A tryptophan, with the largest side chain a protein has, sits on a helix of the site we are studying, near a group of strands. It belongs to our target, ribosomal protein S18-alanine N-acetyltransferase from an unclassified Mesorhizobium, and the sequence shown may be just one domain of that enzyme.

Target: ADSAALSVLHREDFVRPWSEDEFAALIEQDTVFGYAARETGQGAKPPVGFVLARLAAGEGEILTVAVARSHRRQGLGWQLMDAVLRELHGQRAEALFLEVDETNVAAIALYRRLGFREVGKRPNYYRSVS

Our starting point is a minibinder of 92 residues: SDYVGLAGRQARESGHDTARMEPTPDGLRKHVIDSEIRDVMMARVRREAPGRSEATARRLLERAERALDEIHAAIDRDDPAEVERLVRAYLS

In silico complex, binder last:
């Protein structure tokens, strides 16, 4: 994977995007895997979308999914997630979860289409005052 | 259908409340079966519809859709033997 390109793509949509070093550290872990979407065509181009997931001790987690703004509304988020879900199923993951910002309506809609449901909420810890 | 999401540590750092989501047992199974059957359907279209015959592609799509409807109903009835039979019949 191209950690610099993933960091640039991640920056389009996240308040605190992961750095190139953070992506490199994740990808080096044996339990982390992922997929990238690239345009077919002339020459090498950076990916236009990617997904990272972790499978450890039978438990899967979706770490992040990103699609370039220029390629949205083309079903790439669904395709990237499909690839991860099929791999986790083939590896016989015993559990799978993700956490998503509750204001991210598009991501939640994608996950519901993929057969996910909300099972709990986690309040923002730093918004609590004593 | 565009998408960008946060998971785990990154979602907590957003400053908003987060939702934990998990696949339902039926939802994940339906997704995986849909995906596998679509792969087979597309392979059949490439093999059986040289020159991009629309009629052949439409017939193959309709057959896959009917199979998926039956499989989903068997999943909803909690009938795993029938699910296996229907999947195997489509793949044969």
């Amino acid at each position: 994977a191209d950690s610099a390109a993933l960091s640039v793509l991640h920056r389009e949509d996240f308040v605190r995007p992961w750095s190139e070093d953070e992506f490199a550290a994740l990808i080096e872990q044996d339990t982390v895997f992922g997929y990238a979407a690239r345009e077919t065509g002339q020459g090498a181009k950076p990916p236009v979308g990617f997904v990272l997931a972790r499978l450890a001790a039978g438990e899967g987690e979706i770490l992040t999914v990103a699609v370039a703004r220029s390629h949205r509304r083309q079903g790439l988020g669904w395709q990237l997630m499909d690839a991860v879900l099929r791999e986790l199923h083939g590896q016989r993951a015993e559990a799978l979860f993700l956490e998503v910002d509750e204001t991210n309506v598009a991501a939640i809609a994608l996950y519901r289409r993929l057969g996910f449901r909300e099972v709990g909420k986690r309040p923002n810890y730093y918004r609590s005052v004593s | 259908s565009d998408y960008v999401g946060l998971a785990g540590r990154q979602a907590r750092e957003s400053g908003h409340d987060t939702a934990r989501m998990e696949p339902t047992p039926d939802g994940l199974r339906k997704h995986v079966i849909d995906s596998e059957i679509r792969d087979v359907m597309m392979a059949r279209v490439r093999r059986e519809a040289p020159g991009r015959s629309e009629a052949t592609a439409r017939r193959l799509l309709e057959r896959a859709e009917r199979a998926l409807d039956e499989i989903h109903a068997a999943i909803d009835r909690d009938d795993p033997a029938e699910v296996e039979r229907l999947v195997r019949a489509y793949l044969s």

Every structure and binding effect here is a computational prediction, not a measurement. Each candidate is built by making substitutions in the incumbent, the best binder so far, and is then compared with it.

Q: Is the D2S+V4E candidate predicted to bind less well than the starting design?

A: No, it is predicted to bind better. Binder position 2, in the opening loop, gives up a faint touch on target R72. In the first strand, valine 4 rests against that arginine, whereas glutamate only grazes it and target V67. Farther along, binder V32 gains contact with target R86. These small changes do not explain the gain, but both substitutions carry forward.

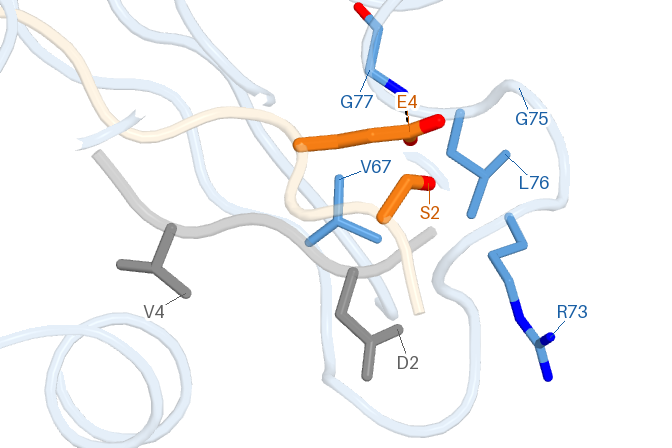
V4E and D2S near target V67 and R73, with old side chains gray, new ones orange and target residues blue. The close-ups each come from a single predicted structure, whose polar contacts are dashed; the discussion ignores those that don't recur across predictions.

Q: Does Y3E+A19M make a better binder in the model?

A: No, a worse one. Position 3 trades light contact with target D13 and R72 for a backbone hydrogen bond to R72. In the second strand, methionine 19 keeps alanine's backbone pairing with target V100 and reaches out to E102 and I108, but binder T18 loses its contact with V100. Reaching more of the target is no guarantee, and the incumbent stays.

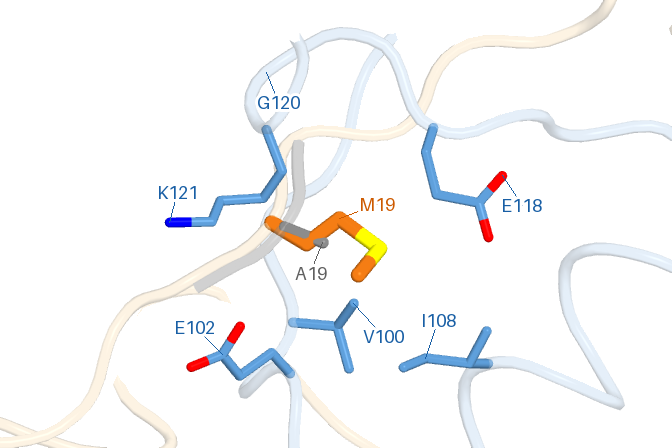
A19M among target V100, E102, I108 and E118.

Q: Could you tell me whether A19R+L28M gains or loses predicted affinity?

A: Neither; it comes out about level. Arginine 19 suits its acidic surroundings, lying against target E102 and forming a salt bridge with E118. In the second helix, methionine 28 keeps leucine's contact with target L85 but loses H89, and binder L6 drops its backbone bonds to target V65 and Y111. Gains and losses may cancel, and we keep neither substitution.

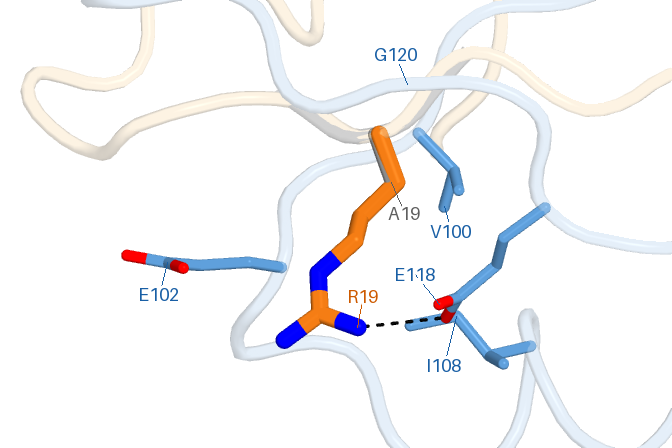
A19R with target E102, I108 and E118.

Q: Is S2D+A19K+S35Y expected to improve or worsen binding?

A: To worsen it greatly. Aspartate 2 pairs its backbone with target R69, and lysine 19 bridges to E118 much as arginine does. But tyrosine 35 loses the serine's hydrogen bonds to target D82 and R86, while binder L28 and V32 lose contacts along that same target helix. A bulky ring may be prying the helices apart, though no candidate tests it alone.

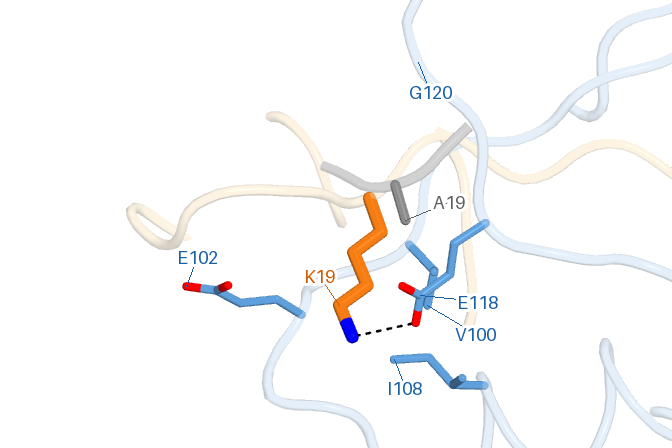
A19K with target V100, E102 and E118.

Q: Does L6S+A19E+R29N bind less well than the incumbent in the prediction?

A: Yes, far less well, and the model cannot place it reliably, so we have no new contacts to read. In the incumbent, binder L6 hydrogen-bonds through its backbone to target V65 and Y111, and binder R29 just brushes target H89. Glutamate 19 would sit near target E102 and E118, so charge repulsion is one plausible cause.

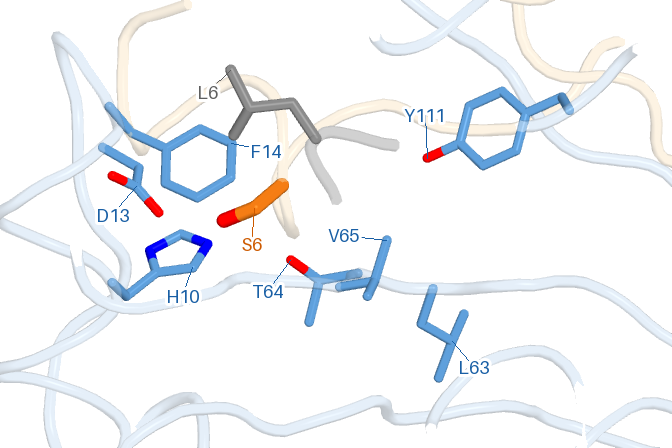
L6S laid onto the earlier pose, near target F14, V65 and Y111.

Q: Should we expect L6F+D17S+E22Y to make a better binder?

A: No, a much worse one is predicted. The binder shifts, and phenylalanine 6 settles against target H10, F14 and W18, without leucine's backbone bonds to V65 and Y111. Serine 17 removes a like-charge encounter with target E102, and tyrosine 22 keeps glutamate's contacts with target F97, R117 and V119. The displaced first strand is a suspect, but the cause is not isolated.

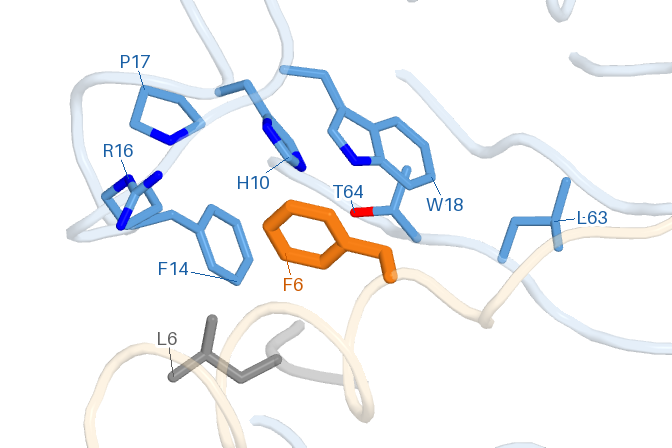
L6F beside target H10, F14 and W18.

Q: Would you say E4L+R9F+E13G gains or loses computed affinity?

A: Neither gain nor loss. Positions 4 and 13 go from marginal contact to nothing lasting. In the first helix, replacing arginine 9 relieves a like-charge approach to target R54, but sacrifices contact with W18 and a backbone pairing with L63. Binder L6 also loses its backbone bonds, so that loss need not be costly. The incumbent stays.

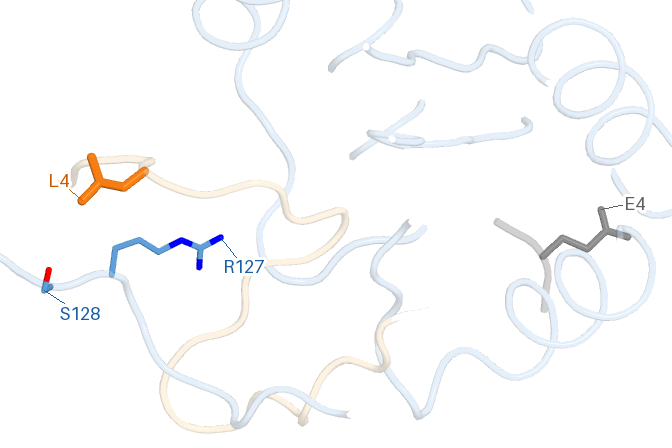
E4L with target R127 and S128.

Q: Does Y3F+A19L improve or worsen predicted binding?

A: It worsens it. The pose changes, and position 3 leaves the edge of target D13 and R72 to lie against L26, R54 and L63. Leucine 19 keeps the pairing with target V100 and adds E102, I108 and K121, while binder L6 and A7 lose their hold on target Y111. Leucine may suit those mostly charged neighbours poorly, but we cannot separate that from the move at position 3.

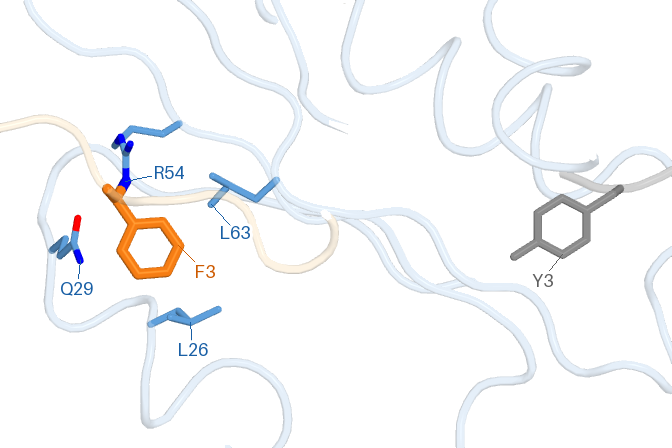
Y3F among target L26, R54 and L63.

Q: Is E4L+R12P+R38M modelled as binding less well than the incumbent?

A: Yes, less well. Leucine 4 stays on the fringe. Proline 12 abandons arginine's salt bridge with target E99 and its contact with R122, and proline also tends to disrupt a helix. Methionine 38 loses arginine's contact with our tryptophan, target W78. Since E4L also appears in a neutral candidate, the two lost arginines seem the likelier cause.

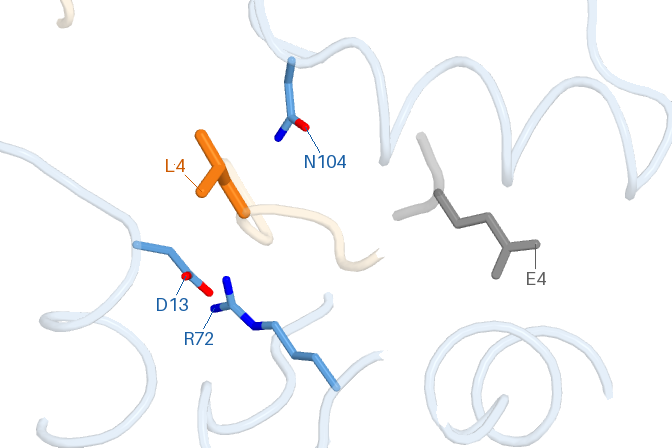
E4L near target D13, R72 and N104.

Q: Does P23A+E54P give us a better binder, as computed?

A: Yes, it does. At the end of the second strand, proline 23 leans on target L96 and F116 but has no amide hydrogen to donate. Alanine has one, and it pairs with the backbone of L96 while still touching F116, although binder T24 lets go of target G115 and R117. Position 54, in the third helix, makes no lasting contact either way. The new pairing is an attractive explanation, though unproven, and both substitutions join the incumbent.

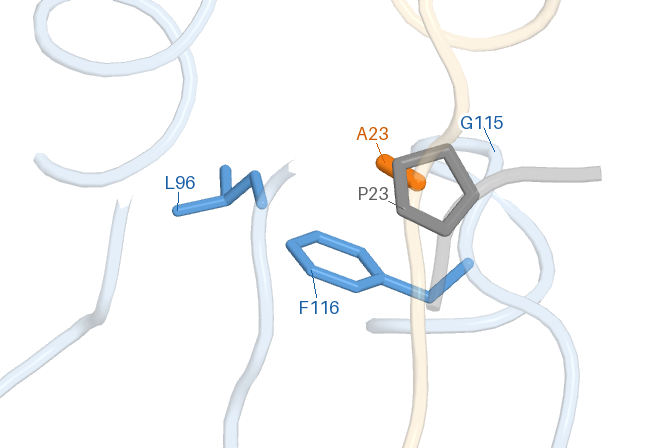
P23A beside target L96, G115 and F116.

Q: Can you tell me whether E22V+R44E loses or gains affinity in the model?

A: It loses a great deal. Valine 22 reproduces glutamate's contacts with target F97 and V119 and its backbone pairing with R117, and position 44 stays clear of the target. Elsewhere, binder S35 loses its bonds to target R86, and binder R38 leaves W78. The charge reversal at 44 may unsettle the second helix, but the substituted residues' own contacts explain nothing.

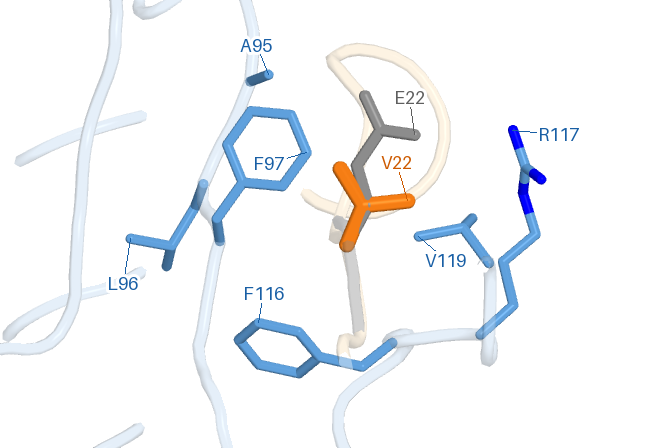
E22V with target F97, R117 and V119.

Q: Is Y3F+S14A+M21I predicted to improve binding or worsen it?

A: To worsen it sharply, with a change of pose. Phenylalanine 3 leaves the vicinity of target N104 and makes a backbone bond to R122, while position 14 trades a slight touch on target D101 for V15. Isoleucine 21 keeps the strand pairing with target L98 but no longer reaches V100 or I108. Methionine's longer, flexible chain probably fills this hydrophobic pocket better, though the other substitutions may contribute.

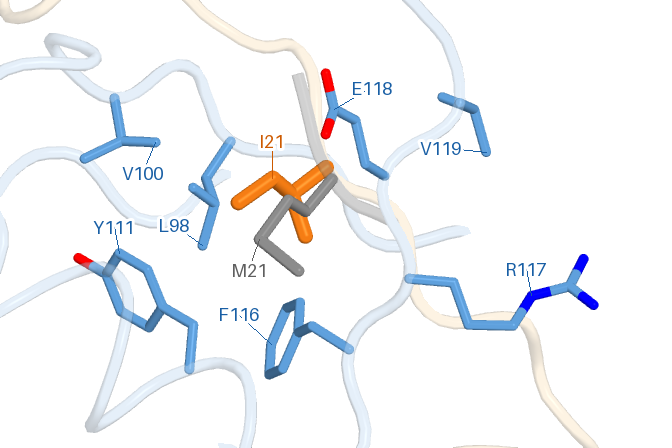
M21I among target L98, V100, Y111 and F116.

Q: Would S2L+A11T be expected to bind less well than the incumbent?

A: No, about as well. Leucine 2 skims target R72, as serine does. Threonine 11 gives up alanine's contact with target V100 and only brushes E99. Neither position seems to bear much load, and neither substitution is kept.

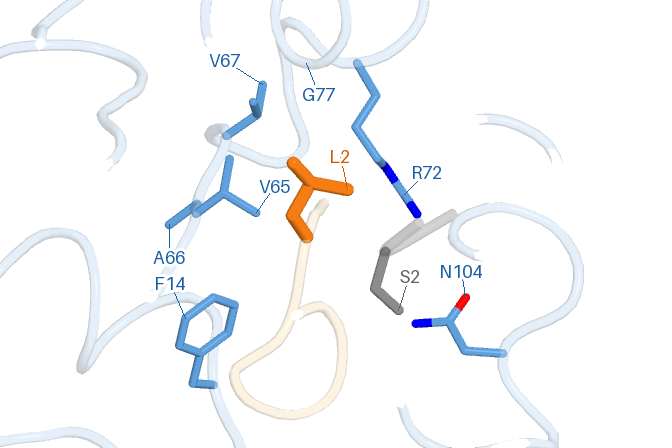
S2L near target V67, R72 and N104.

Q: Does the model make E13D+A23K+V32L a better binder?

A: No, a far worse one. Position 13 remains peripheral. Lysine 23 preserves the pairing with target L96, extends to L85 and hydrogen-bonds to the backbone of L114. Leucine 32 keeps target H89 but loses R86, and binder M21, L28 and R29 lose target I108, L88 and H89 respectively. The larger side chains may crowd the place where the binder's strand and helix meet the target.

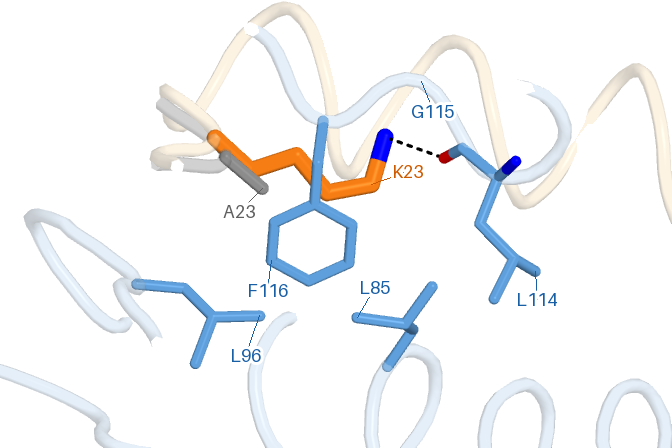
A23K among target L85, L96, L114 and F116.

Q: Tell me, does G5I+E22V+D34Y gain or lose predicted affinity?

A: It gains. Isoleucine 5 touches the target strand around V65 only lightly, as glycine does, yet binder S2 now pairs with target R69 and binder Y3 engages P47 and F50. Branched side chains favor strands, which may help here. Valine 22 again keeps its predecessor's contacts. Aspartate 34 has no steady partner, whereas tyrosine lies against target W78, a natural match for an aromatic ring. All three carry forward with shared credit, and E22V's appearance in both a loss and a gain warns us against judging one substitution by its group.

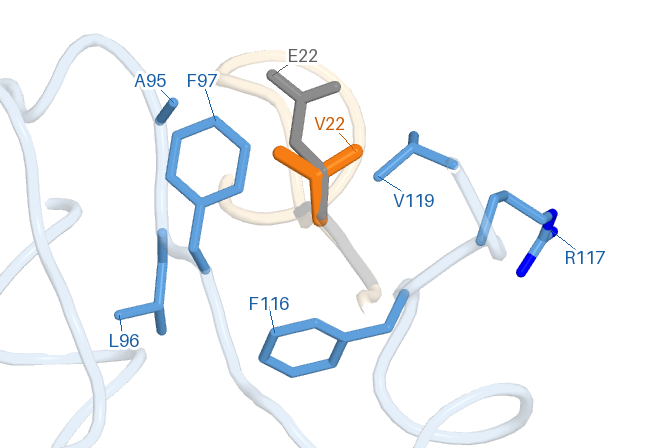
E22V beside target F97, R117 and V119.

Q: Does A11G+P54I improve or worsen binding, by prediction?

A: Neither; it looks neutral. Glycine 11 loses alanine's contact with target V100, again suggesting that this contact is dispensable. Position 54 exchanges target D2 for target L6, and binder R20 gains a salt bridge with target E99. The incumbent stays.

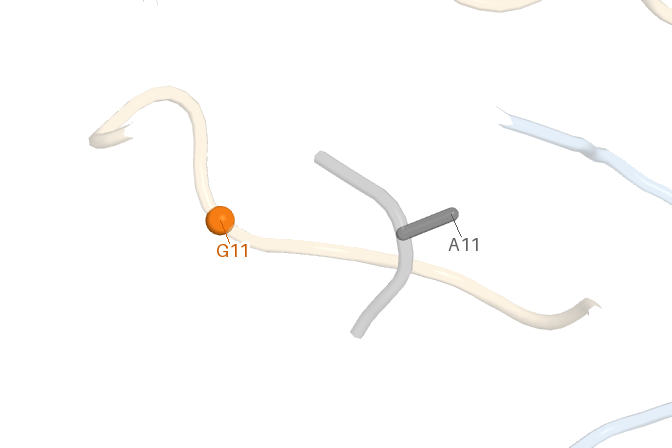
A11G, with no target residue close enough to be drawn.

The best design overall therefore carries D2S+V4E+G5I+E22V+P23A+D34Y+E54P. It is predicted to bind far better than the starting design, with a confidently modelled interface.

Final sequence: SSYEILAGRQARESGHDTARMVATPDGLRKHVIYSEIRDVMMARVRREAPGRSPATARRLLERAERALDEIHAAIDRDDPAEVERLVRAYLS

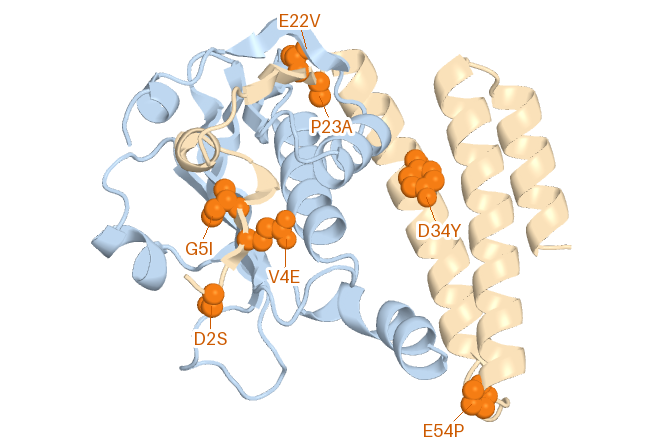
The final complex, with the target pale blue, the binder pale orange and side chains that differ from the start as orange spheres.

What does this target want? The predictions favor backbone pairing, with the binder's first strand along target V65 and V67, and its second along L96, L98 and V100 on one side and R117 to R122 on the other. On that second strand they favor alanine at 19, a long hydrophobic methionine at 21, and a small residue with an amide hydrogen at 23. Nearby, binder R12 supplies a positive partner for target E99.

In the binder's second helix, they favor modest hydrophobic side chains at 28 and 32 against target L85, R86 and H89, a small hydrogen-bonding serine at 35 for D82 and R86, and tyrosine at 34 with arginine at 38 against W78. Binder positions 2 and 11 look tolerant. Because substitutions always come in groups, the cautions are inferences: avoid extra bulk at binder 23, 32 and 35, proline at 12, acid at 19 or 44, and replacing leucine 6 or methionine 21.